# Tuning a nanobody against a TusA-related sulfurtransferase

The starting design is a 125-residue nanobody that rests its three binding loops, the CDRs, against a largely helical face of a TusA-related sulfurtransferase from Gammaproteobacteria. Every structure and binding outcome here is computed, not measured.

Target: MQHTPTETEITELLDASGLSCPLPLLKAKQALSQMAPGEVLKVIATDAGSVRDFRVYVDNSDHEMVDSFTEGECYIHIIRRGKVMQKGSKSLNA

Starting nanobody: QVQLVESGGGSVQAGGSLRLSCAASGSISGLIELGWFRQAPGKEREGVAALSSILDTTYYANSVKGRFTVSLDNAKNTVYLQMNSLKPEDTALYYCAASRSFALYTGNPDAVNYWGQGTQVTVSA

Modelled complex:
Amino acid sequence: MQHTPTETEITELLDASGLSCPLPLLKAKQALSQMAPGEVLKVIATDAGSVRDFRVYVDNSDHEMVDSFTEGECYIHIIRRGKVMQKGSKSLNA
Amino acid sequence: QVQLVESGGGSVQAGGSLRLSCAASGSISGLIELGWFRQAPGKEREGVAALSSILDTTYYANSVKGRFTVSLDNAKNTVYLQMNSLKPEDTALYYCAASRSFALYTGNPDAVNYWGQGTQVTVSA
Repeated sequence: MQHTPTETEITELLDASGLSCPLPLLKAKQALSQMAPGEVLKVIATDAGSVRDFRVYVDNSDHEMVDSFTEGECYIHIIRRGKVMQKGSKSLNA
Repeated sequence: QVQLVESGGGSVQAGGSLRLSCAASGSISGLIELGWFRQAPGKEREGVAALSSILDTTYYANSVKGRFTVSLDNAKNTVYLQMNSLKPEDTALYYCAASRSFALYTGNPDAVNYWGQGTQVTVSA
């Protein structure tokens, strides 16, 4: 089964290739903090540890992991900036 | 690279309090988690409490929630474990732990990057 690339429009690109954990995650957090809700960050990482790091981070945030896949030697993480200005589970239930 | 030095262990009666300290030194800028594991005789090493700079939060084992508090003094690079309302079940060797990943969040001691030497806490009935 082949991975189909996401069709989501990418707003920002972070090239974290060559960086060791936790740097890809730290740089991604900084980038997301400067983006508007709904915008999409594509992260390119080469450290295998980034897969777990990004999963844990996104799962504990308001962001959405749109896609996460391997392409060649790279680990690609597509993350939609969450609605942090719209706090609370009530926003998710509305 | 990273050295972790614990202190503050000792003996106390049930209901008492102790405060553990762990001073971190070396290449600490890459750490994303600091916290505590413990190991009682005949048991597996288990996560107790930790804080994460990336998640901007603290996490606790259910058995210590409401009784233990983890905190960080950034100026001294020292993490503390305030242990109140101690019970005999809290008797264990307490280890400071640091990670460049989410080893403490998942409670996985095999993924911890740095360990302290351990400090004994003994709570008598």

Residues are numbered sequentially along each chain, with no antibody scheme. In CDR1, I32 leans on target P22. In CDR2, I54 nestles against target L25, L26 and Y57, while L55 meets target Y57 and N60. Target K29 hydrogen-bonds to the binder's backbone at S53 and I54 and forms a salt bridge with its D56. In CDR3, F102 covers target L25, D53 and V56, and Y105 lies against target V56 and N60, hydrogen-bonding to the latter.

(1) Q: Does the nanobody bind the target better with Y105D/T106W? A: No, it is predicted to bind worse, and no reliable pose emerges. Aspartate removes the ring that lay on target V56 and N60, while tryptophan adds bulk where T106 only grazed target R52. Either could be responsible.

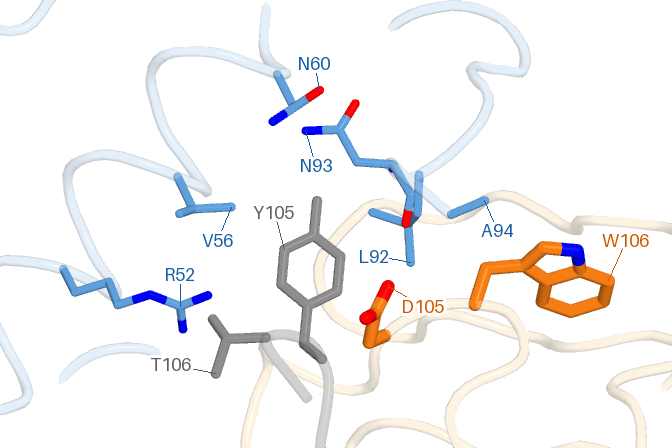
Y105D/T106W near target R52, V56 and N60, with old side chains gray, new ones orange and target residues blue. Dashes in these pictures mark polar contacts in a single prediction; a bond that most other predictions lack is treated as absent in the text.

(2) Q: Should I54G/L55G be avoided? A: Yes, predicted binding drops and the placement becomes uncertain. Glycine strips away the side chains covering target L25, L26, Y57 and N60, probably costing hydrophobic contact and loosening CDR2.

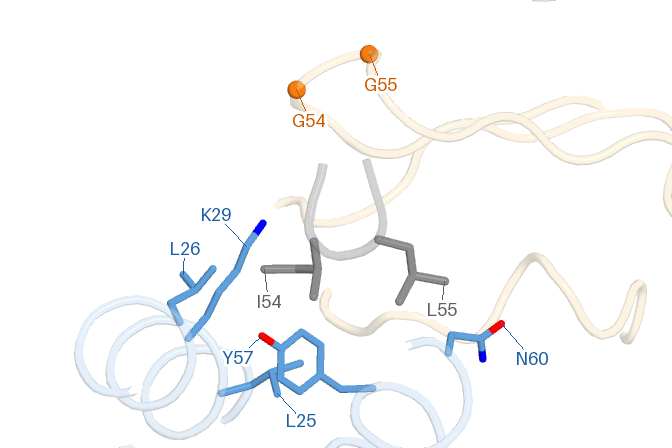
I54G/L55G laid onto the parent's pose, beside target L25, L26, Y57 and N60.

(3) Q: Does I32V/I54W/F102A/T106S improve recognition of the target? A: No, modelled recognition worsens. Alanine gives up the ring over target L25, D53 and V56, and tryptophan may crowd target L25 and L26. Without a trustworthy pose, these effects can't be separated from the smaller trims near target P22 and R52.

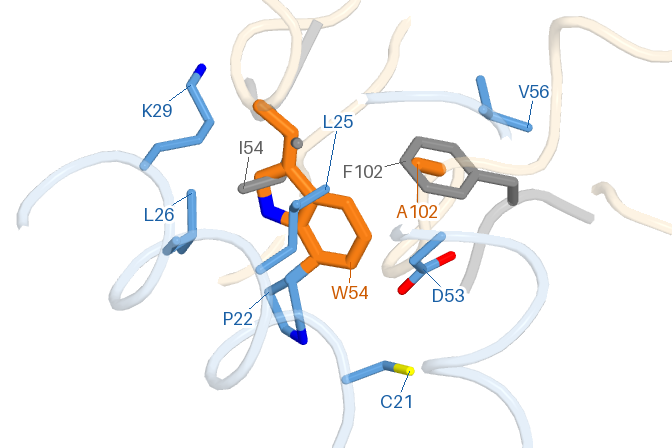
I54W and F102A among target L25, L26, K29, D53 and V56.

(4) Q: What is the best estimate: does D56Y/F102L strengthen, weaken or preserve binding? A: It weakens binding, by this estimate, leaving no dependable pose. Tyrosine cannot keep the salt bridge to target K29, and leucine offers target L25 and V56 a smaller hydrophobic surface. Their separate effects are unknown.

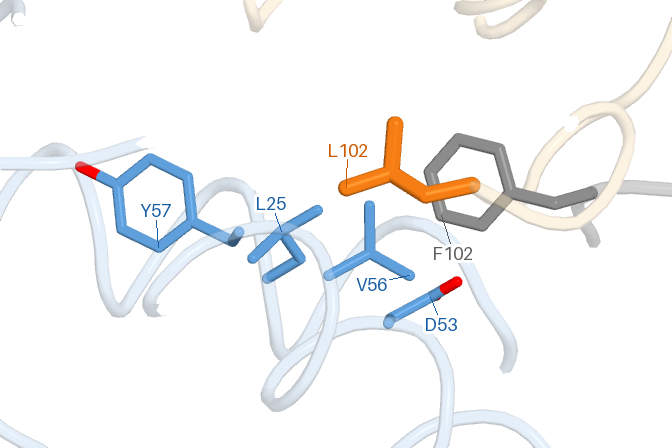
F102L beside target L25, D53, V56 and Y57.

(5) Q: Does S53T/F102R raise, lower or preserve binding? A: It lowers predicted binding, and the docking is unresolved. S53 held target K29 through its backbone, which threonine shares. Arginine is the more drastic change, bringing a charge that may sit poorly against target L25 and V56.

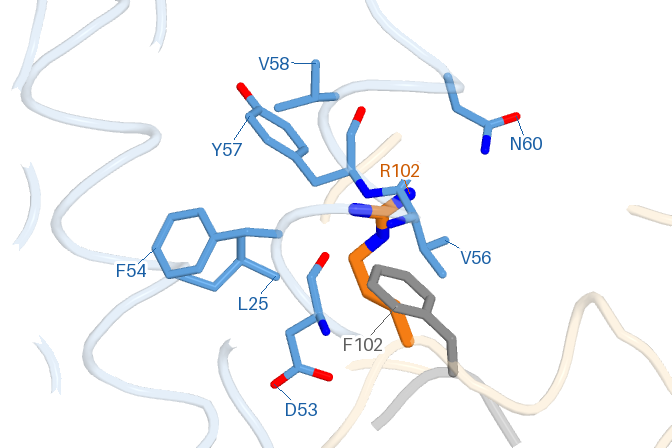
F102R laid onto the parent's pose, near target L25, D53, V56 and Y57.

(6) Q: Does the nanobody bind better with L55Y/F102Y? A: No, the prediction is worse, with no clear binding mode. One tyrosine adds a ring beside target Y57 and N60, and the other adds a hydroxyl near target L25 and V56. Space may be tight at either site.

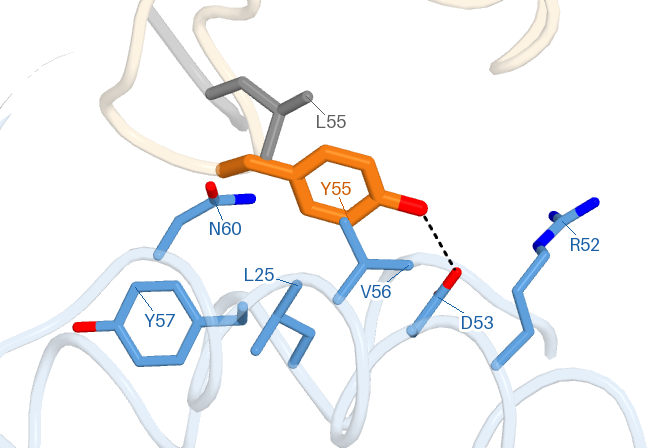
L55Y with target V56, Y57 and N60.

(7) Q: Should L55N/F102E be avoided? A: Yes, computed binding drops and the nanobody finds no settled position. Both mutations make hydrophobic side chains polar, plausibly a poor match for target Y57, L25 and V56. Glutamate may also repel target D53.

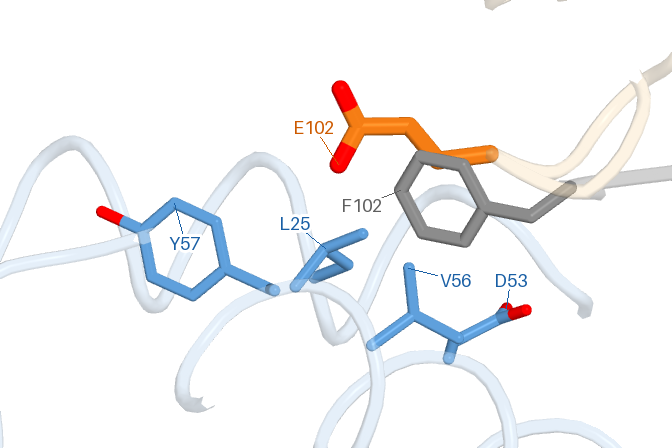
F102E laid onto the parent's pose, near target L25, D53, V56 and Y57.

(8) Q: Does I28V/I54V improve recognition? A: Yes, predicted recognition improves, and this design becomes the parent. V54 still touches target L25 and Y57 and keeps the backbone bond to target K29, but lets go of target L26. Binder position 28 makes no steady contact before or after. The contacts don't explain the gain.

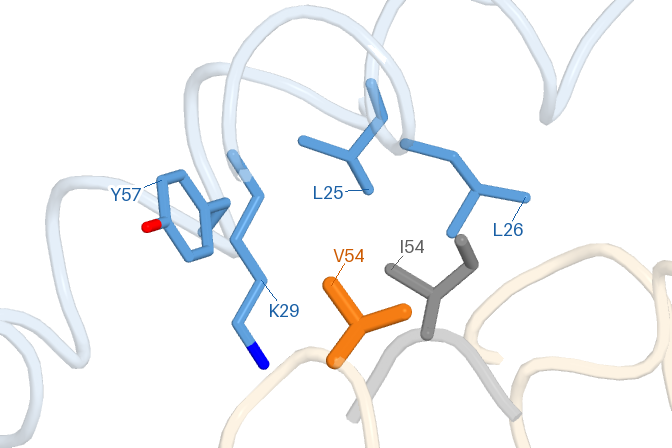
I54V beside target L25, L26, K29 and Y57.

(9) Q: Is V54I/Y105R expected to strengthen, weaken or preserve binding? A: It weakens binding greatly, by this estimate, and the pose becomes unreliable. Isoleucine merely restores the starting residue beside target L25 and Y57. Suspicion therefore falls on losing the tyrosine that engaged target V56 and N60, though that mutation isn't isolated.

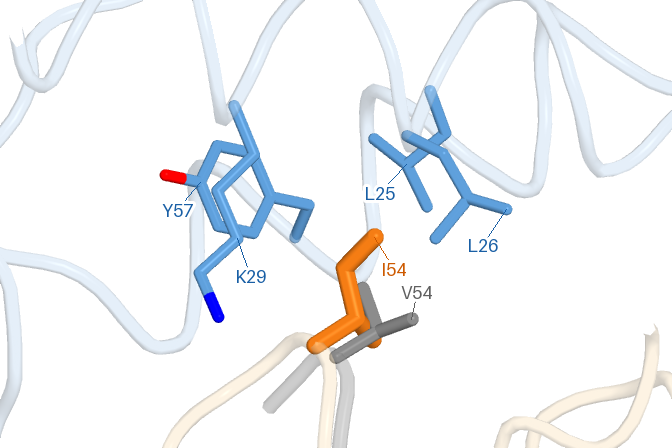
V54I beside target L25, L26, K29 and Y57.

(10) Q: Does S53E/D56H/T58V/F102T raise, lower or preserve binding? A: It lowers predicted binding sharply, leaving no credible pose. Two binder residues that held target K29 change together, and threonine is probably too small to cover target L25 and V56 as phenylalanine did. Binder T58 had no steady contact to lose.

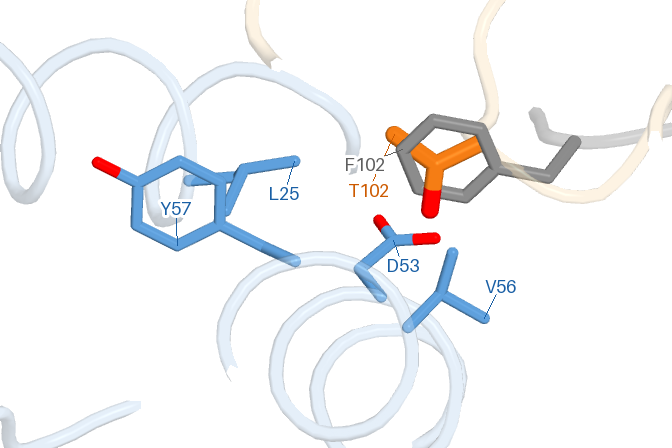
F102T laid onto the parent's pose, near target L25, D53, V56 and Y57.

(11) Q: Does the nanobody bind better with V54H/D56L? A: No, it is predicted to bind far worse and can't be placed reliably. Histidine brings a polar ring to where valine met target L25 and Y57. Leucine removes the carboxylate that paired with target K29 beside Q86. Both may contribute.

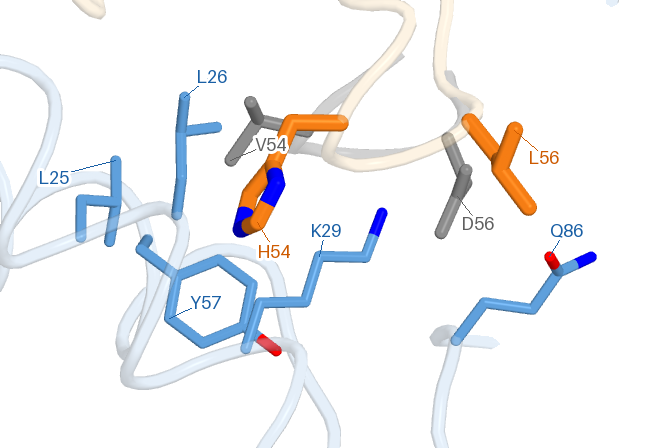
V54H/D56L laid onto the parent's pose, near target L25, K29, Y57 and Q86.

(12) Q: Should G30L/L55I be avoided? A: No, it boosts predicted binding and becomes the parent. Where G30 only brushed target P22, leucine now rests on target P22 and L23. I55 keeps target Y57 and N60 but loses the parent's contact with target V56, and binder D56 loses its salt bridge to target K29. The added hydrophobic contact may outweigh those losses.

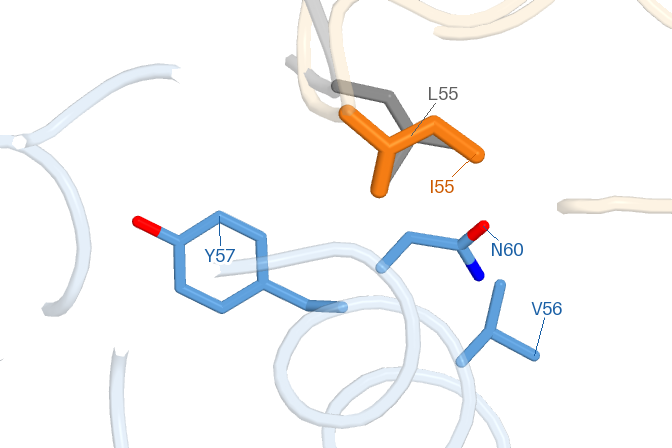
L55I beside target V56, Y57 and N60.

(13) Q: Does S53Y/I55L/F102I/Y105F improve recognition? A: No, modelled recognition worsens. Y53 and L55 keep their predecessors' contacts, while I102 trades target D53 for Y57 and a backbone bond to target R52. F105 leaves target V56 and N60 for a backbone bond with target N93. Binder V54 also loses its bond to target K29, and T106 leaves target R52. Gains elsewhere, including the restored salt bridge, apparently don't compensate.

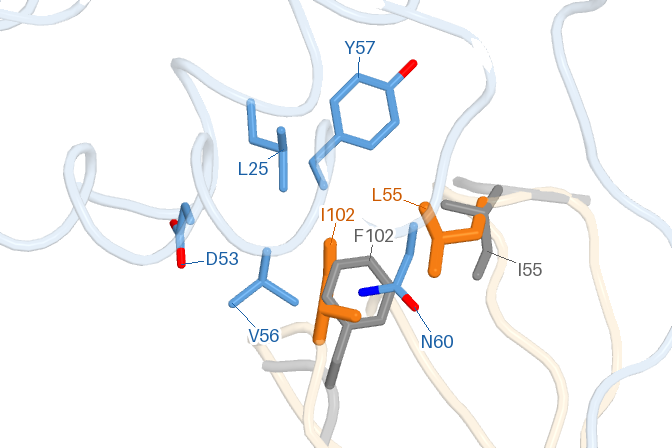
F102I and I55L near target L25, V56, Y57 and N60, with the parent laid onto the new pose.

(14) Q: By best estimate, does S29I/Y105R strengthen, weaken or preserve binding? A: It weakens computed binding. Binder position 29 only skims target L26 either way. R105 still reaches target V56 but loses the tyrosine's hold on target N60. The pose shifts, and binder S53 and V54 lose their backbone bonds to target K29, although V54 now leans on it. The lost hydrogen bonds may matter in this setting.

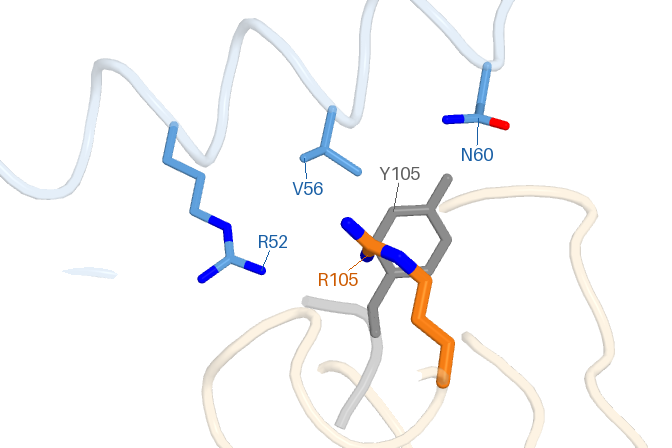
Y105R beside target R52, V56 and N60.

(15) Q: Does S53A/D56E raise, lower or preserve binding? A: It roughly preserves predicted binding, so the parent stays. Glutamate keeps aspartate's charge and its contact with target Q86. The pose shifts, breaking the backbone bonds to target K29 and parting V54 from target L25 and Y105 from target V56. New packing of I32 on target L26 and V54 on target K29 may offset this.

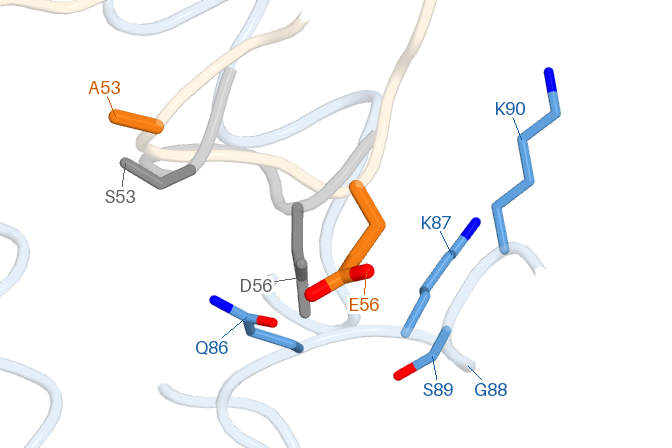
S53A/D56E beside target Q86 through K90.

(16) Q: Does the nanobody bind better with I55Y/S101A? A: No, the prediction is far worse, with no convincing pose. S101 hardly met target R52, so crowding by tyrosine at target Y57 and N60 seems the likelier cause. Design 6 fits that reading, though alanine could also alter CDR3's shape.

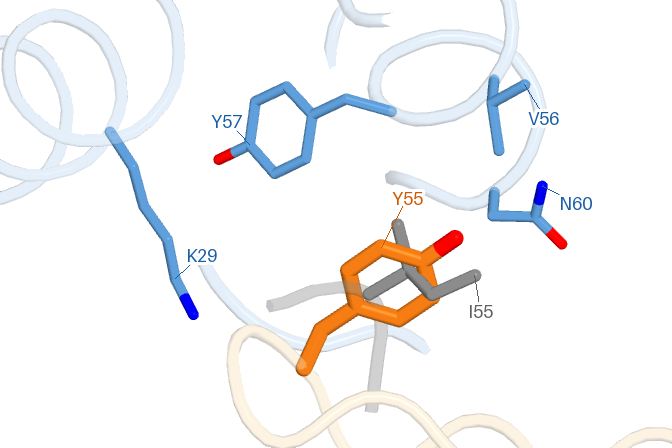
I55Y laid onto the parent's pose, near target K29, V56, Y57 and N60.

(17) Q: Should S53T/R100Y/F102L/Y105R be avoided? A: No, it boosts predicted binding and becomes the parent. Y100 stays on target P22. L102 keeps the phenylalanine's contacts and adds target Y57 and a backbone bond to target D53, while R105 retains only target V56. The pose shifts and engages the target's C-terminal tail: T53 leaves target K29 for S89 and S91, and binder V28 and L34 meet target L92. These gains may outweigh L30 leaving target L23 and V54 losing target L25 and its bond to K29. Three of these mutations appeared in losing designs, so context seems to matter, and none earns the credit alone.

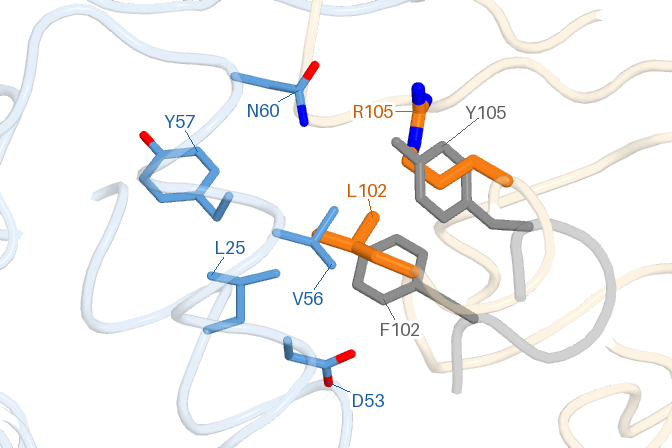
F102L and Y105R beside target L25, D53, V56, Y57 and N60.

(18) Q: Does S29A/S52I improve recognition? A: No, predicted recognition worsens greatly, and the placement is uncertain. S29 only grazed target S91 and L92, but S52 paired backbone to backbone with target S89. A bulky, branched isoleucine could disturb that close approach.

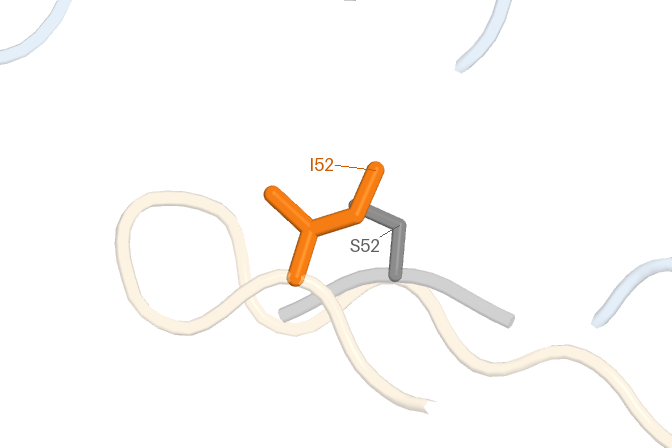
S52I, with no target residue near enough to be drawn.

(19) Q: Is L30V/T53Y/D56Q/A103W likely to strengthen, weaken or preserve binding? A: It weakens binding greatly, by this estimate, and no firm pose remains. In the parent, D56 hydrogen-bonds with target Q86, K87 and G88, an arrangement the longer, neutral glutamine may not reproduce. Large rings also arrive beside target S89, S91 and R52, and valine shortens the reach to target P22. Any of these could contribute.

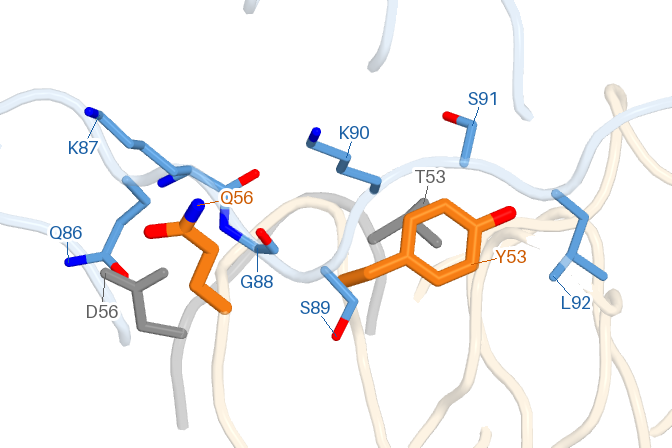
T53Y and D56Q laid onto the parent's pose, beside target Q86 through L92.

Design 17 is the best overall, with a confidently modelled interface and far better predicted binding than the start. It carries I28V/G30L/S53T/I54V/L55I/R100Y/F102L/Y105R.

Final nanobody: QVQLVESGGGSVQAGGSLRLSCAASGSVSLLIELGWFRQAPGKEREGVAALSTVIDTTYYANSVKGRFTVSLDNAKNTVYLQMNSLKPEDTALYYCAASYSLALRTGNPDAVNYWGQGTQVTVSA

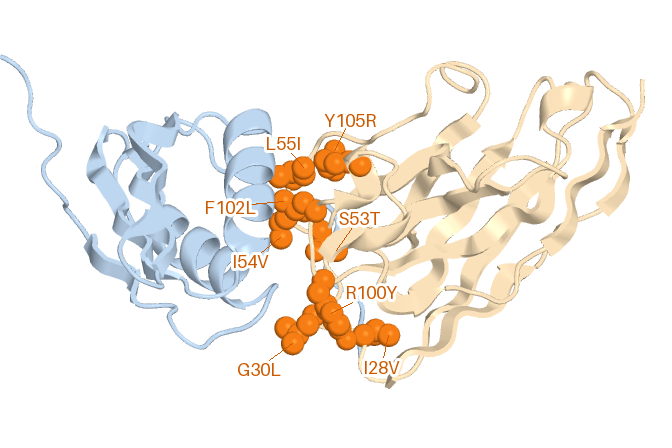
The final complex, with the target pale blue, the binder pale orange and side chains that differ from the start as orange spheres.

What does this target want? On its helices, the predictions favor medium-sized aliphatic side chains: binder L102 over target L25, D53, V56 and Y57, binder I55 against target V56, Y57 and N60, and a compact V54 beside target K29. Binder L30, I32 and Y100 supply hydrophobic surface around target P22.

Along the target's tail, they favor small polar residues, with binder S52, T53 and D56 following target Q86 to S91. Binder V28, L34 and framework L72 gather around target L92, while framework N74 and N77 hydrogen-bond to target N93. The original salt bridge to target K29 appears dispensable, and arginine at binder position 105 succeeds only in the combination of design 17.

Mutations always came in groups, so the cautions are inferences. The predictions disfavor glycines at binder positions 54 and 55, large rings at either, tiny, polar or charged residues at 102, extra bulk at 52, and losing the acidic side chain at 56.